Side-chain swaps in a nanobody against Moraxella glutamate 5-kinase

A loop tryptophan is the most distinctive residue of this site on glutamate 5-kinase from Moraxella. Leucines flank it, and beside them lie a strand with backbone available for pairing and a short polar loop.

Target sequence, possibly a single domain: MNNEITNEIATAFDSDLKDAVKPFTGERNSVLNGGLDDWLGESINTATAHYSGRGVFSRFSAKEVNDTILASDVKLICLQSEVSDTPQIDDVINGFRVVAINKDPADVSYTIQLRQV

Starting nanobody: QVQLQESGGGLVQPGGSLRLSCIASGRTSSIDIRGWFRQVPGKERTFVSGINVDRGITYYVNSVKGRFTISRDRAKNTVYLQMNSLKPEDTAVYYCAANLKGSTELYWGQGTQVTVSS

Modelled complex:
């Protein structure tokens, strides 16, 4: 079920929305989690992780703006299969800080709230 | 069992570039992370850069961020470290390293000398 839904969304990204889909890079400056601790030991606290993905960047609508969503925030929608790591709060994506991450109920996409740093 | 073989070290002037290579053989499908450490005489090996071979996530110590780029060629079981804007402080023996999935034990290459000298 998730595989079929993921394939349908990916097909839409590649066919009808391809001009709106942009590559991005994510950066995490304190990688205390994510499975690297066992390999790098104490040095992981001084390392920066980089991951990549593709997604659609847009703005939040006026109806969406509230106490936690600013009009200047950027909305990034991407398939989970199109991102090489799991985005986390305080990551930096294309120079914007990740302030929130939501998943759809089918667990196939991220909706990421980005804020200018 | 994994064997690692480095190449590409040498002598360069400050500001120069080198590209290190590390070829893996043996049980390479079980490798989790591959990377590079370096060692200055009298000091412990320190982490430089790593890559998760399946997901492509890359890691850099802050002192090399922006100057070094780690990459992989999965078909050749090879990991590269492109070193740009080299400084005398980068002088060290560089070791390729890898772990197997589910293990913290590292496999090591033989080391390759990088010397940055004005």
């Amino acid at each position: 079920m998730n595989n079929e839904i993921t394939n349908e969304i990916a097909t839409a990204f590649d066919s009808d929305l391809k001009d709106a889909v942009k590559p991005f890079t994510g950066e995490r400056n304190s990688v205390l989690n994510g499975g690297l601790d066992d390999w790098l030991g104490e040095s992981i606290n001084t390392a920066t992780a980089h991951y990549s993905g593709r997604g659609v960047f847009s703005r939040f609508s006026a109806k969406e703006v509230n106490d936690t969503i600013l009009a200047s925030d950027v909305k990034l929608i991407c398939l989970q299969s199109e991102v090489s790591d799991t985005p986390q709060i305080d990551d930096v994506i294309n120079g914007f800080r990740v302030v929130a991450i939501n998943k759809d109920p089918a667990d196939v996409s991220y909706t990421i709230q980005l804020r200018q740093v | 069992q994994v064997q690692l073989q480095e190449s590409g070290g040498g002598l360069v002037q400050p500001g120069g570039s080198l590209r290190l290579s590390c070829i893996a053989s043996g049980r390479t499908s079980s490798i989790d992370i591959r990377g590079w450490f370096r060692q200055v005489p009298g000091k412990e090996r320190t982490f430089v850069s790593g890559i998760n071979v399946d997901r492509g996530i890359t890691y850099y110590v802050n002192s090399v961020k922006g100057r070094f780029t780690i990459s992989r060629d999965r078909a050749k079981n090879t990991v590269y470290l492109q070193m740009n804007s080299l400084k005398p402080e980068d002088t060290a023996v560089y070791y390729c390293a890898a772990n197997l999935k589910g293990s913290t034990e590292l496999y090591w290459g033989q080391g390759t000398q990088v010397t940055v000298s004005s």

All structures and outcomes here are computed, so statements about binding describe the quality of a predicted interface and rest on no experiment. Numbering is sequential along each chain rather than by an antibody scheme.

At the start, binder I33, F37, F47, A97, N99 and L106 surround target W39. Binder T58, Y60 and N62 pair their backbones with target H50, T48 and T46, respectively. Binder K65 forms a salt bridge with target E27, while binder R55 and I57 reach the target loop carrying S84 and D85. Each candidate is made from, and compared with, the best design so far, called the reference.

1. The swaps are I33F in CDR1, where isoleucine rests against target L36 and W39, and T58W in CDR2, where threonine offers only its backbone bond to target H50. Predicted binding is stronger. F33 keeps the same partners, while W58 retains the backbone bond and spreads over target T25, H50, Y51 and S52. Binder R55 trades its bond to target S84 for a salt bridge with D85, and binder G56 bonds to S84 instead. The broad indole probably adds buried surface, although neither swap is isolated. Both enter the reference.

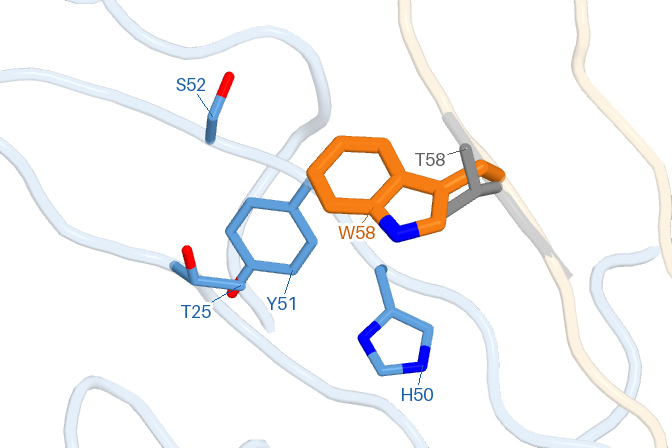
T58W beside target T25, H50, Y51 and S52, with the old side chain gray, the new one orange and target residues blue. These views use one predicted model apiece and draw its polar contacts as dashes; the description keeps to bonds found in a majority of the models.

2. This candidate combines D32Q, Y59R and L106N. Binder D32 grazes target L36, Y59 lies against target L36 and A49, and L106 in CDR3 meets target W39. Computed binding goes down sharply, and no reliable pose emerges. Placing charged or polar groups against nonpolar surfaces is a plausible cause.

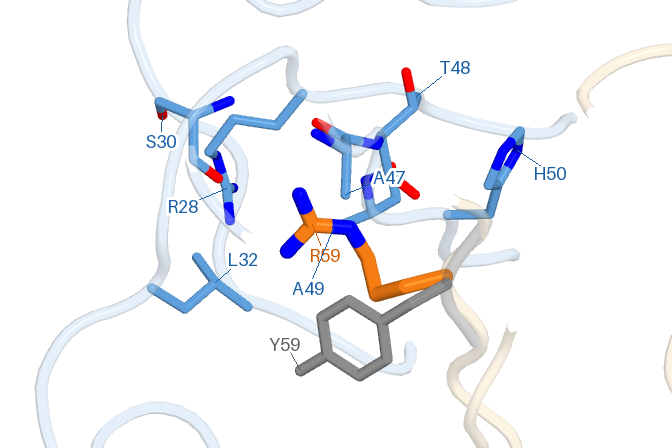
Y59R, laid onto the reference pose, near target A47, T48, A49 and H50.

3. R55H and W58N change the arginine paired with target D85 and the tryptophan covering target T25 and H50 to S52. The pair is predicted to be very harmful. The binder cannot be placed with confidence, perhaps because histidine is short and mostly uncharged and asparagine covers much less surface than an indole.

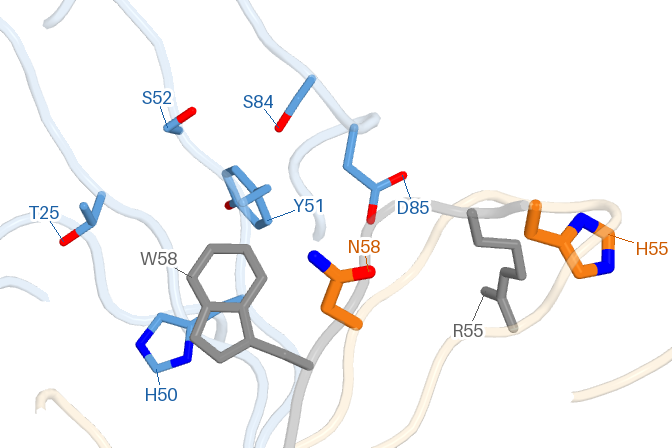
W58N and R55H with target T25, H50, Y51, S52, S84 and D85.

4. R55K, Y59N and N99Q alter the salt bridge to target D85, the ring against target L36 and A49, and a faint CDR3 contact with target W39. Predicted affinity is much lower, with no dependable binding geometry. Since the swaps at 55 and 99 preserve chemical character, suspicion falls mainly on Y59N.

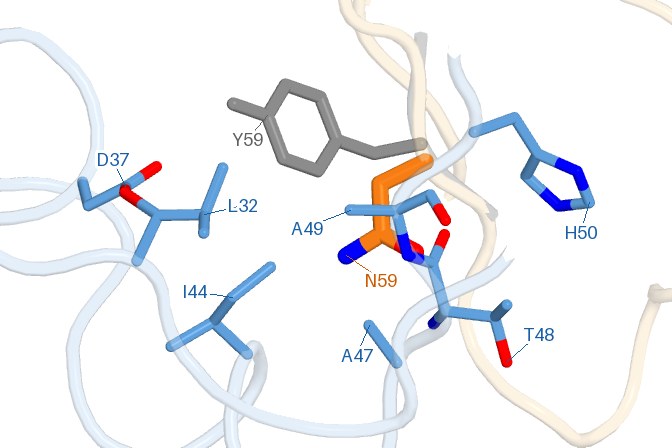
Y59N, superposed on the reference pose, near target A47, T48, A49 and H50.

5. F33I, I57T and Y59A shrink side chains that touch target L36 and W39, D85, and L36 and A49, respectively. The combination is predicted to be harmless but brings no gain, and the reference stays. In a shifted pose, I33 holds target W39, T57 meets target S84 and A59 keeps target A49. Binder R55 loses its salt bridge, while binder N62 gains a bond to the backbone of target T48. Position 59 apparently can do without a ring, at least when the pose adjusts.

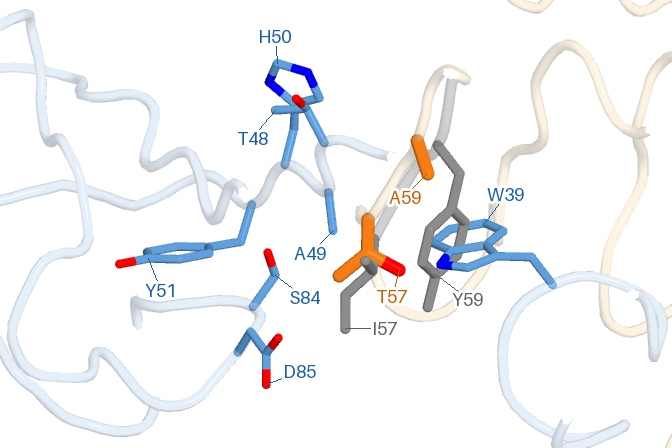
Y59A and I57T with target W39, A49, H50, S84 and D85.

6. I57P replaces the binder residue resting on target D85, and W58Y the one spanning target T25 and H50 to S52. The candidate is far inferior by the score and has no trustworthy pose. Proline may distort the backbone next to the strand pairing, and tyrosine may be an incomplete substitute for the larger ring.

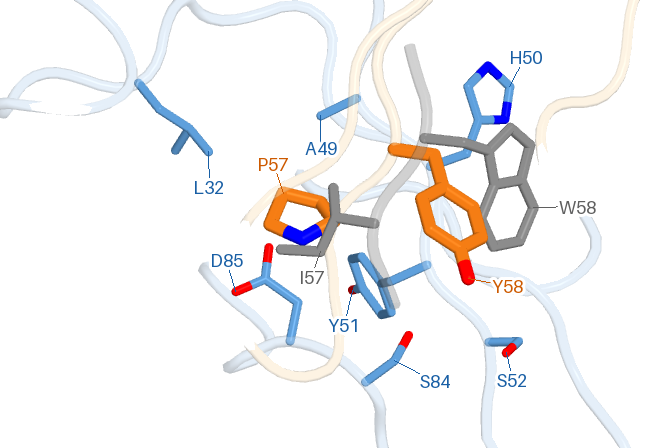
W58Y and I57P with target H50, Y51, S52, S84 and D85.

7. F33L, W58T and N99R affect the phenyl ring on target L36 and W39, the indole over the target strand, and the asparagine brushing W39. Predicted binding is weaker. R99 contacts target W39, bonds to the backbone of target G35 and forms a salt bridge with target D38. However, L33 misses target L36, T58 keeps only its backbone bond, and binder G56 releases target S84. The new polar contacts seem not to repay the lost packing.

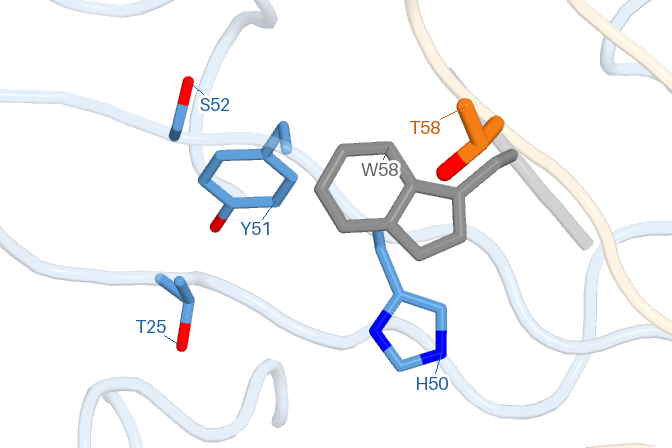
W58T opposite target T25, H50, Y51 and S52.

8. Here F33L joins Y59R and N99L. The old aromatic residues share target L36 and reach W39 and A49, respectively, while binder N99 only skims W39. Computed binding drops steeply, leaving no credible pose to inspect. As in candidate 2, arginine at 59 may be ill suited to its nonpolar neighbours.

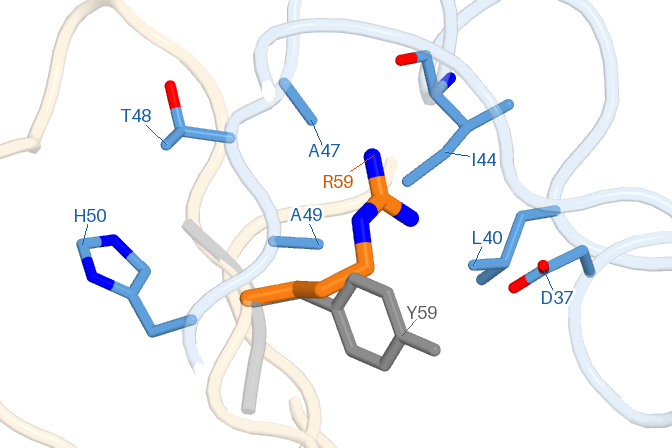
Y59R, placed on the reference pose, among target D37, L40, I44 and A49.

9. W58S and Y59S replace adjacent CDR2 rings, one over target T25 and H50 to S52, the other on target L36 and A49. Predicted affinity is far lower, and the binder's position becomes uncertain. Serine can still pair through its backbone, which suggests that strand pairing needs support from side-chain packing.

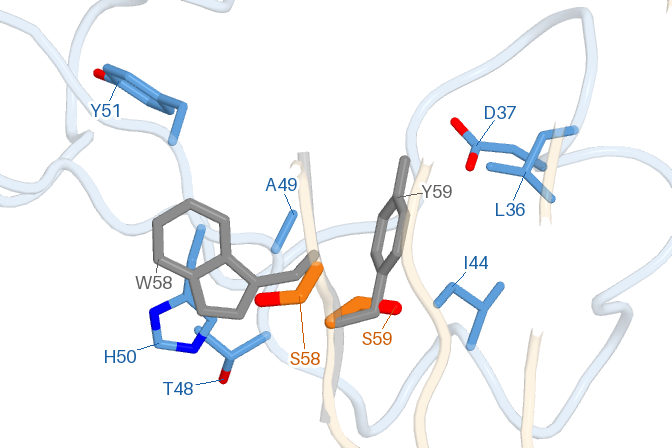
Y59S and W58S, laid onto the reference pose, with target L36, A49, H50 and Y51.

10. R55Y and G56K change the partner of target D85 and the glycine whose backbone bonds to target S84. Together they are predicted to be harmful. K56 keeps that bond and also leans on S84, but Y55 finds no lasting contact. Loss of the arginine's reach and charge is the likelier explanation.

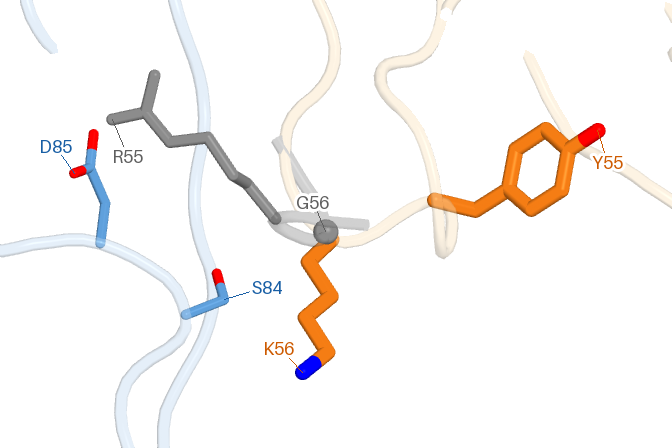
G56K and R55Y beside target S84 and D85.

11. The swaps are R55T, at the salt bridge to target D85, and Y59I, against target L36 and A49. This candidate is inferior by the score. T55 scarcely reaches target S84, and I59 retains A49 without L36. Binder W58 gains a backbone bond to target H50, but binder G56 loses its bond to S84. Shorter side chains probably loosen both patches.

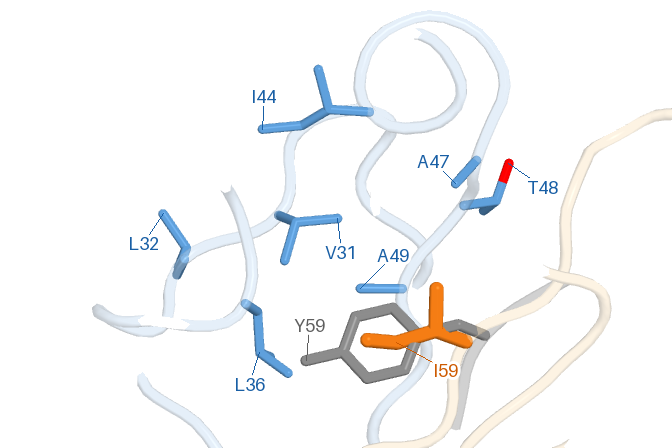
Y59I among target V31, L32, L36, I44 and A49.

12. N52L and T104D alter binder residues in marginal contact with target L36 and W39, respectively, while Y59N replaces the ring on target L36 and A49. Predicted binding is much weaker, and no pose is convincing. The swap shared with candidate 4 again suggests that a small polar group at 59 is unfavourable, without proving it.

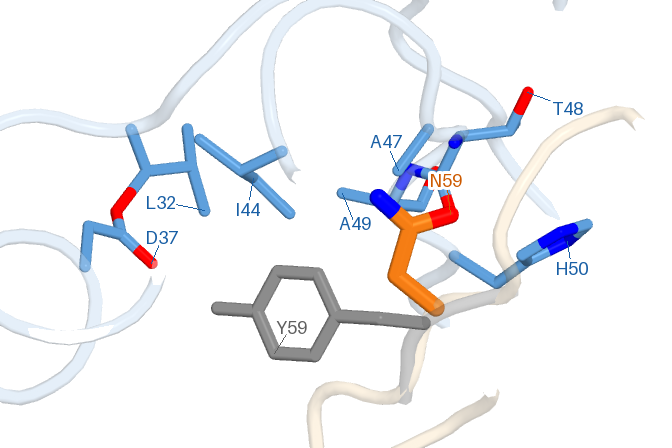
Y59N, overlaid on the reference pose, near target L32, D37, I44 and A49.

13. D32P changes a residue at the fringe of target L36, and L106V shortens one lying against target W39. Computed binding is essentially unchanged, so neither is kept. P32 makes no steady contact, and V106 only brushes W39. In this setting, neither original side chain appears essential.

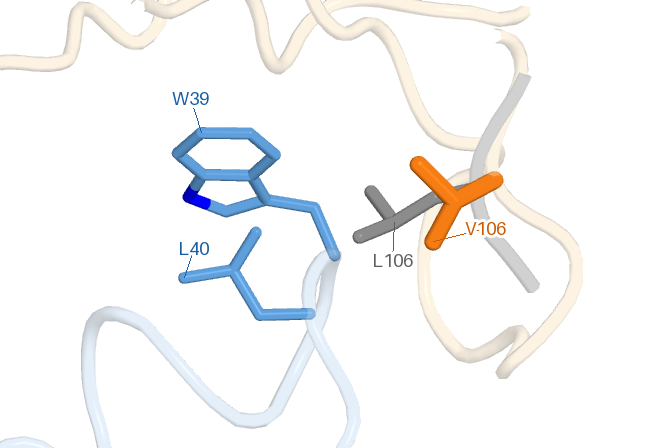
L106V next to target W39 and L40.

14. D32F and N99S modify light contacts with target L36 and W39, and Y59R replaces the tyrosine on target L36 and A49. The set is predicted to be severely harmful. No reliable complex results, as with the other candidates carrying R59. That recurrence with different companions strengthens the case against arginine there.

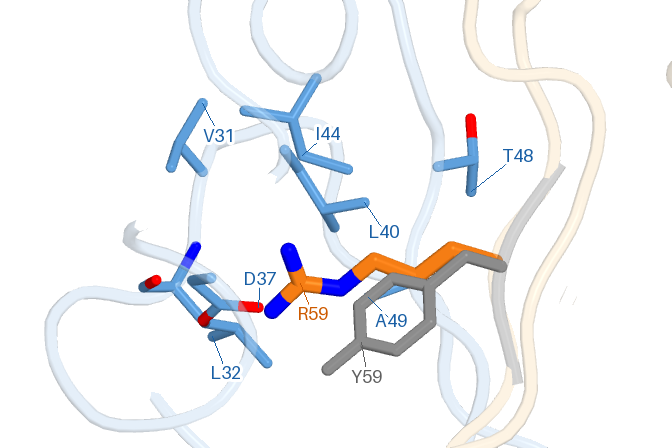
Y59R, set onto the reference pose, among target V31, L32, L40, I44 and A49.

15. A97I, N99H and L106V all fall in CDR3, where A97 has no steady contact, N99 grazes target W39 and L106 rests against it. Predicted affinity is much higher, and this becomes the reference. H99 both packs against W39 and hydrogen-bonds to it, V106 stays in contact, and I97 just reaches it. Binder F33 gains target D37 and L40, and binder F47 gains target S43. Histidine's polar ring plausibly suits the indole, and L106V brings no gain in candidate 13, but the credit belongs to the combination.

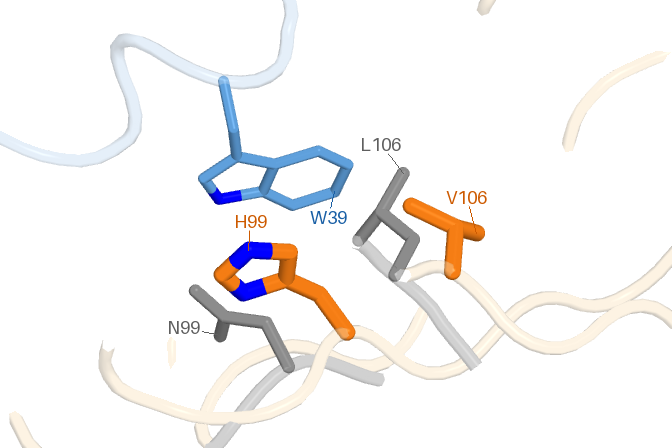
N99H and L106V around target W39.

16. R55M, G56S and I57P rewrite part of CDR2. Binder R55 now touches target L36 and bonds to target S84 and D85, G56 bonds to S84, and I57 lies on D85. Computed binding goes down a long way. S56 bonds to S84, but M55 has no stable partner and P57 only skims target H50 and D85. Binder F33 and N52 lose target D37, although F33 regains L36 and binder F47 reaches target I44. A looser hold on the polar loop probably contributes.

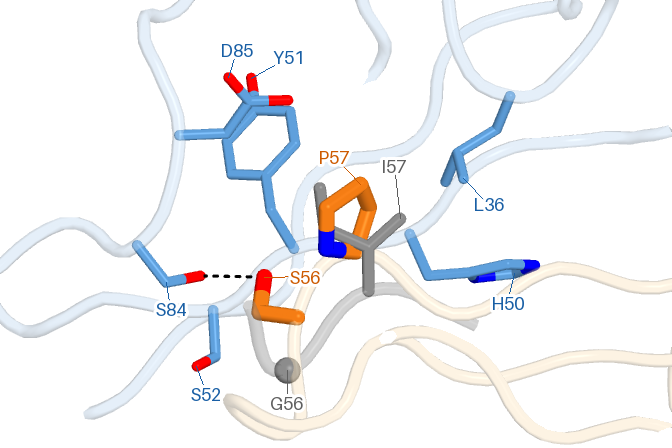
G56S and I57P with target L36, H50, S84 and D85.

17. The swaps are G35L, I97W and V106L. Binder G35 in CDR1 has no steady contact, I97 lightly touches target W39, and V106 sits against it. The candidate is superior by the score and becomes the reference. L35 reaches target L36, while W97 and L106 both press on W39. Binder F33 moves from target D37, W39 and L40 to target G35 and L36, and binder Y59 adds target V31. Larger hydrophobic groups seem to fill space around the target loop.

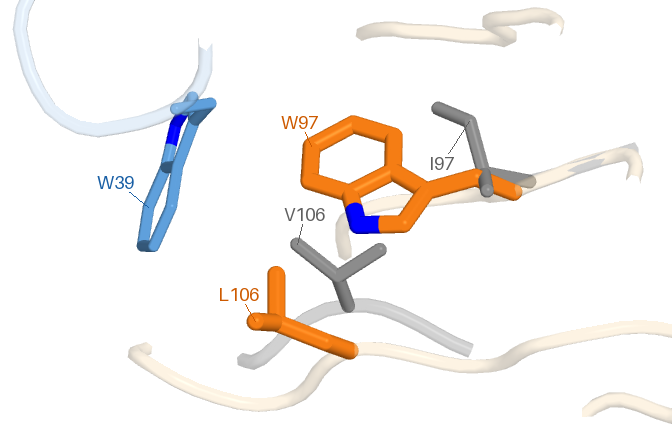
V106L and I97W at target W39, with the old binder laid onto the new pose.

18. F33Y, W58T and W97A change the rings contacting target G35 and L36, the target strand around H50, and target W39, respectively. Predicted binding is far weaker. Y33 touches L36 and W39, T58 retains only backbone pairing, and A97 loses steady contact. Binder L35 moves from L36 to W39, and contacts from binder F47 to target S43 and binder G56 to target S84 disappear. New contacts with target L40 and N29 apparently cannot offset the removal of both indoles.

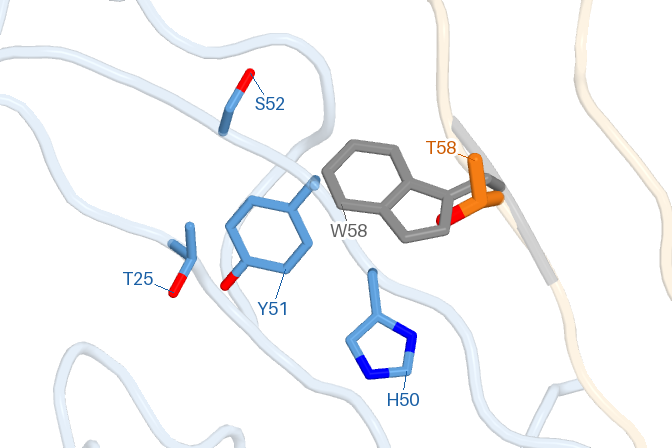
W58T against target T25, H50, Y51 and S52.

The best design is candidate 17, which differs from the start by I33F, G35L, T58W, A97W and N99H. Its predicted binding is far stronger than that of the starting nanobody, and its interface is modelled with confidence.

Final sequence: QVQLQESGGGLVQPGGSLRLSCIASGRTSSIDFRLWFRQVPGKERTFVSGINVDRGIWYYVNSVKGRFTISRDRAKNTVYLQMNSLKPEDTAVYYCWAHLKGSTELYWGQGTQVTVSS

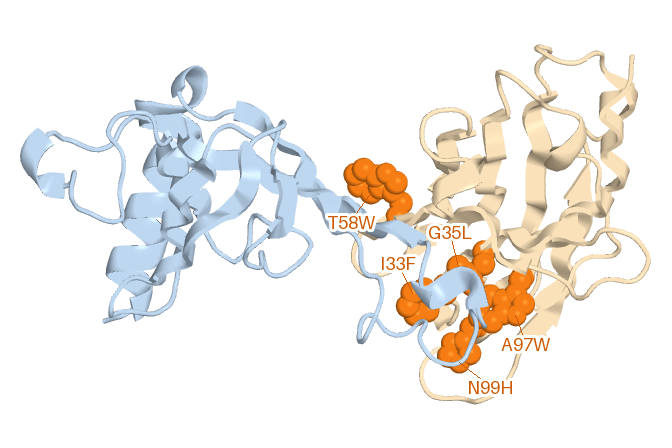
The final complex, with the target pale blue, the binder pale orange and side chains that differ from the start as orange spheres.

The predictions favor a binder that encloses the target's hydrophobic loop. Binder W97, H99 and L106 supply a large aromatic group, a polar ring and an aliphatic chain around target W39, with valine also tolerated at 106. Nonpolar binder F33 and L35 cover target L36, and binder F47 covers target L40.

Along the target strand, they favor backbone pairing through binder 58, 60 and 62, reinforced by tryptophan at 58 and flanked by the salt bridge from binder K65 to target E27. Binder 59 suits tyrosine, although alanine passes in one combination. At target S84 and D85, the preferred binder residues are R55, G56 and I57. Every candidate replacing that arginine fares worse, even though candidate 5 loses its salt bridge without net cost.

The predictions disfavor arginine or small polar residues at 59, smaller side chains at 58 and proline at 57. Because every candidate carries several swaps, these preferences are inferences from recurring patterns rather than isolated effects.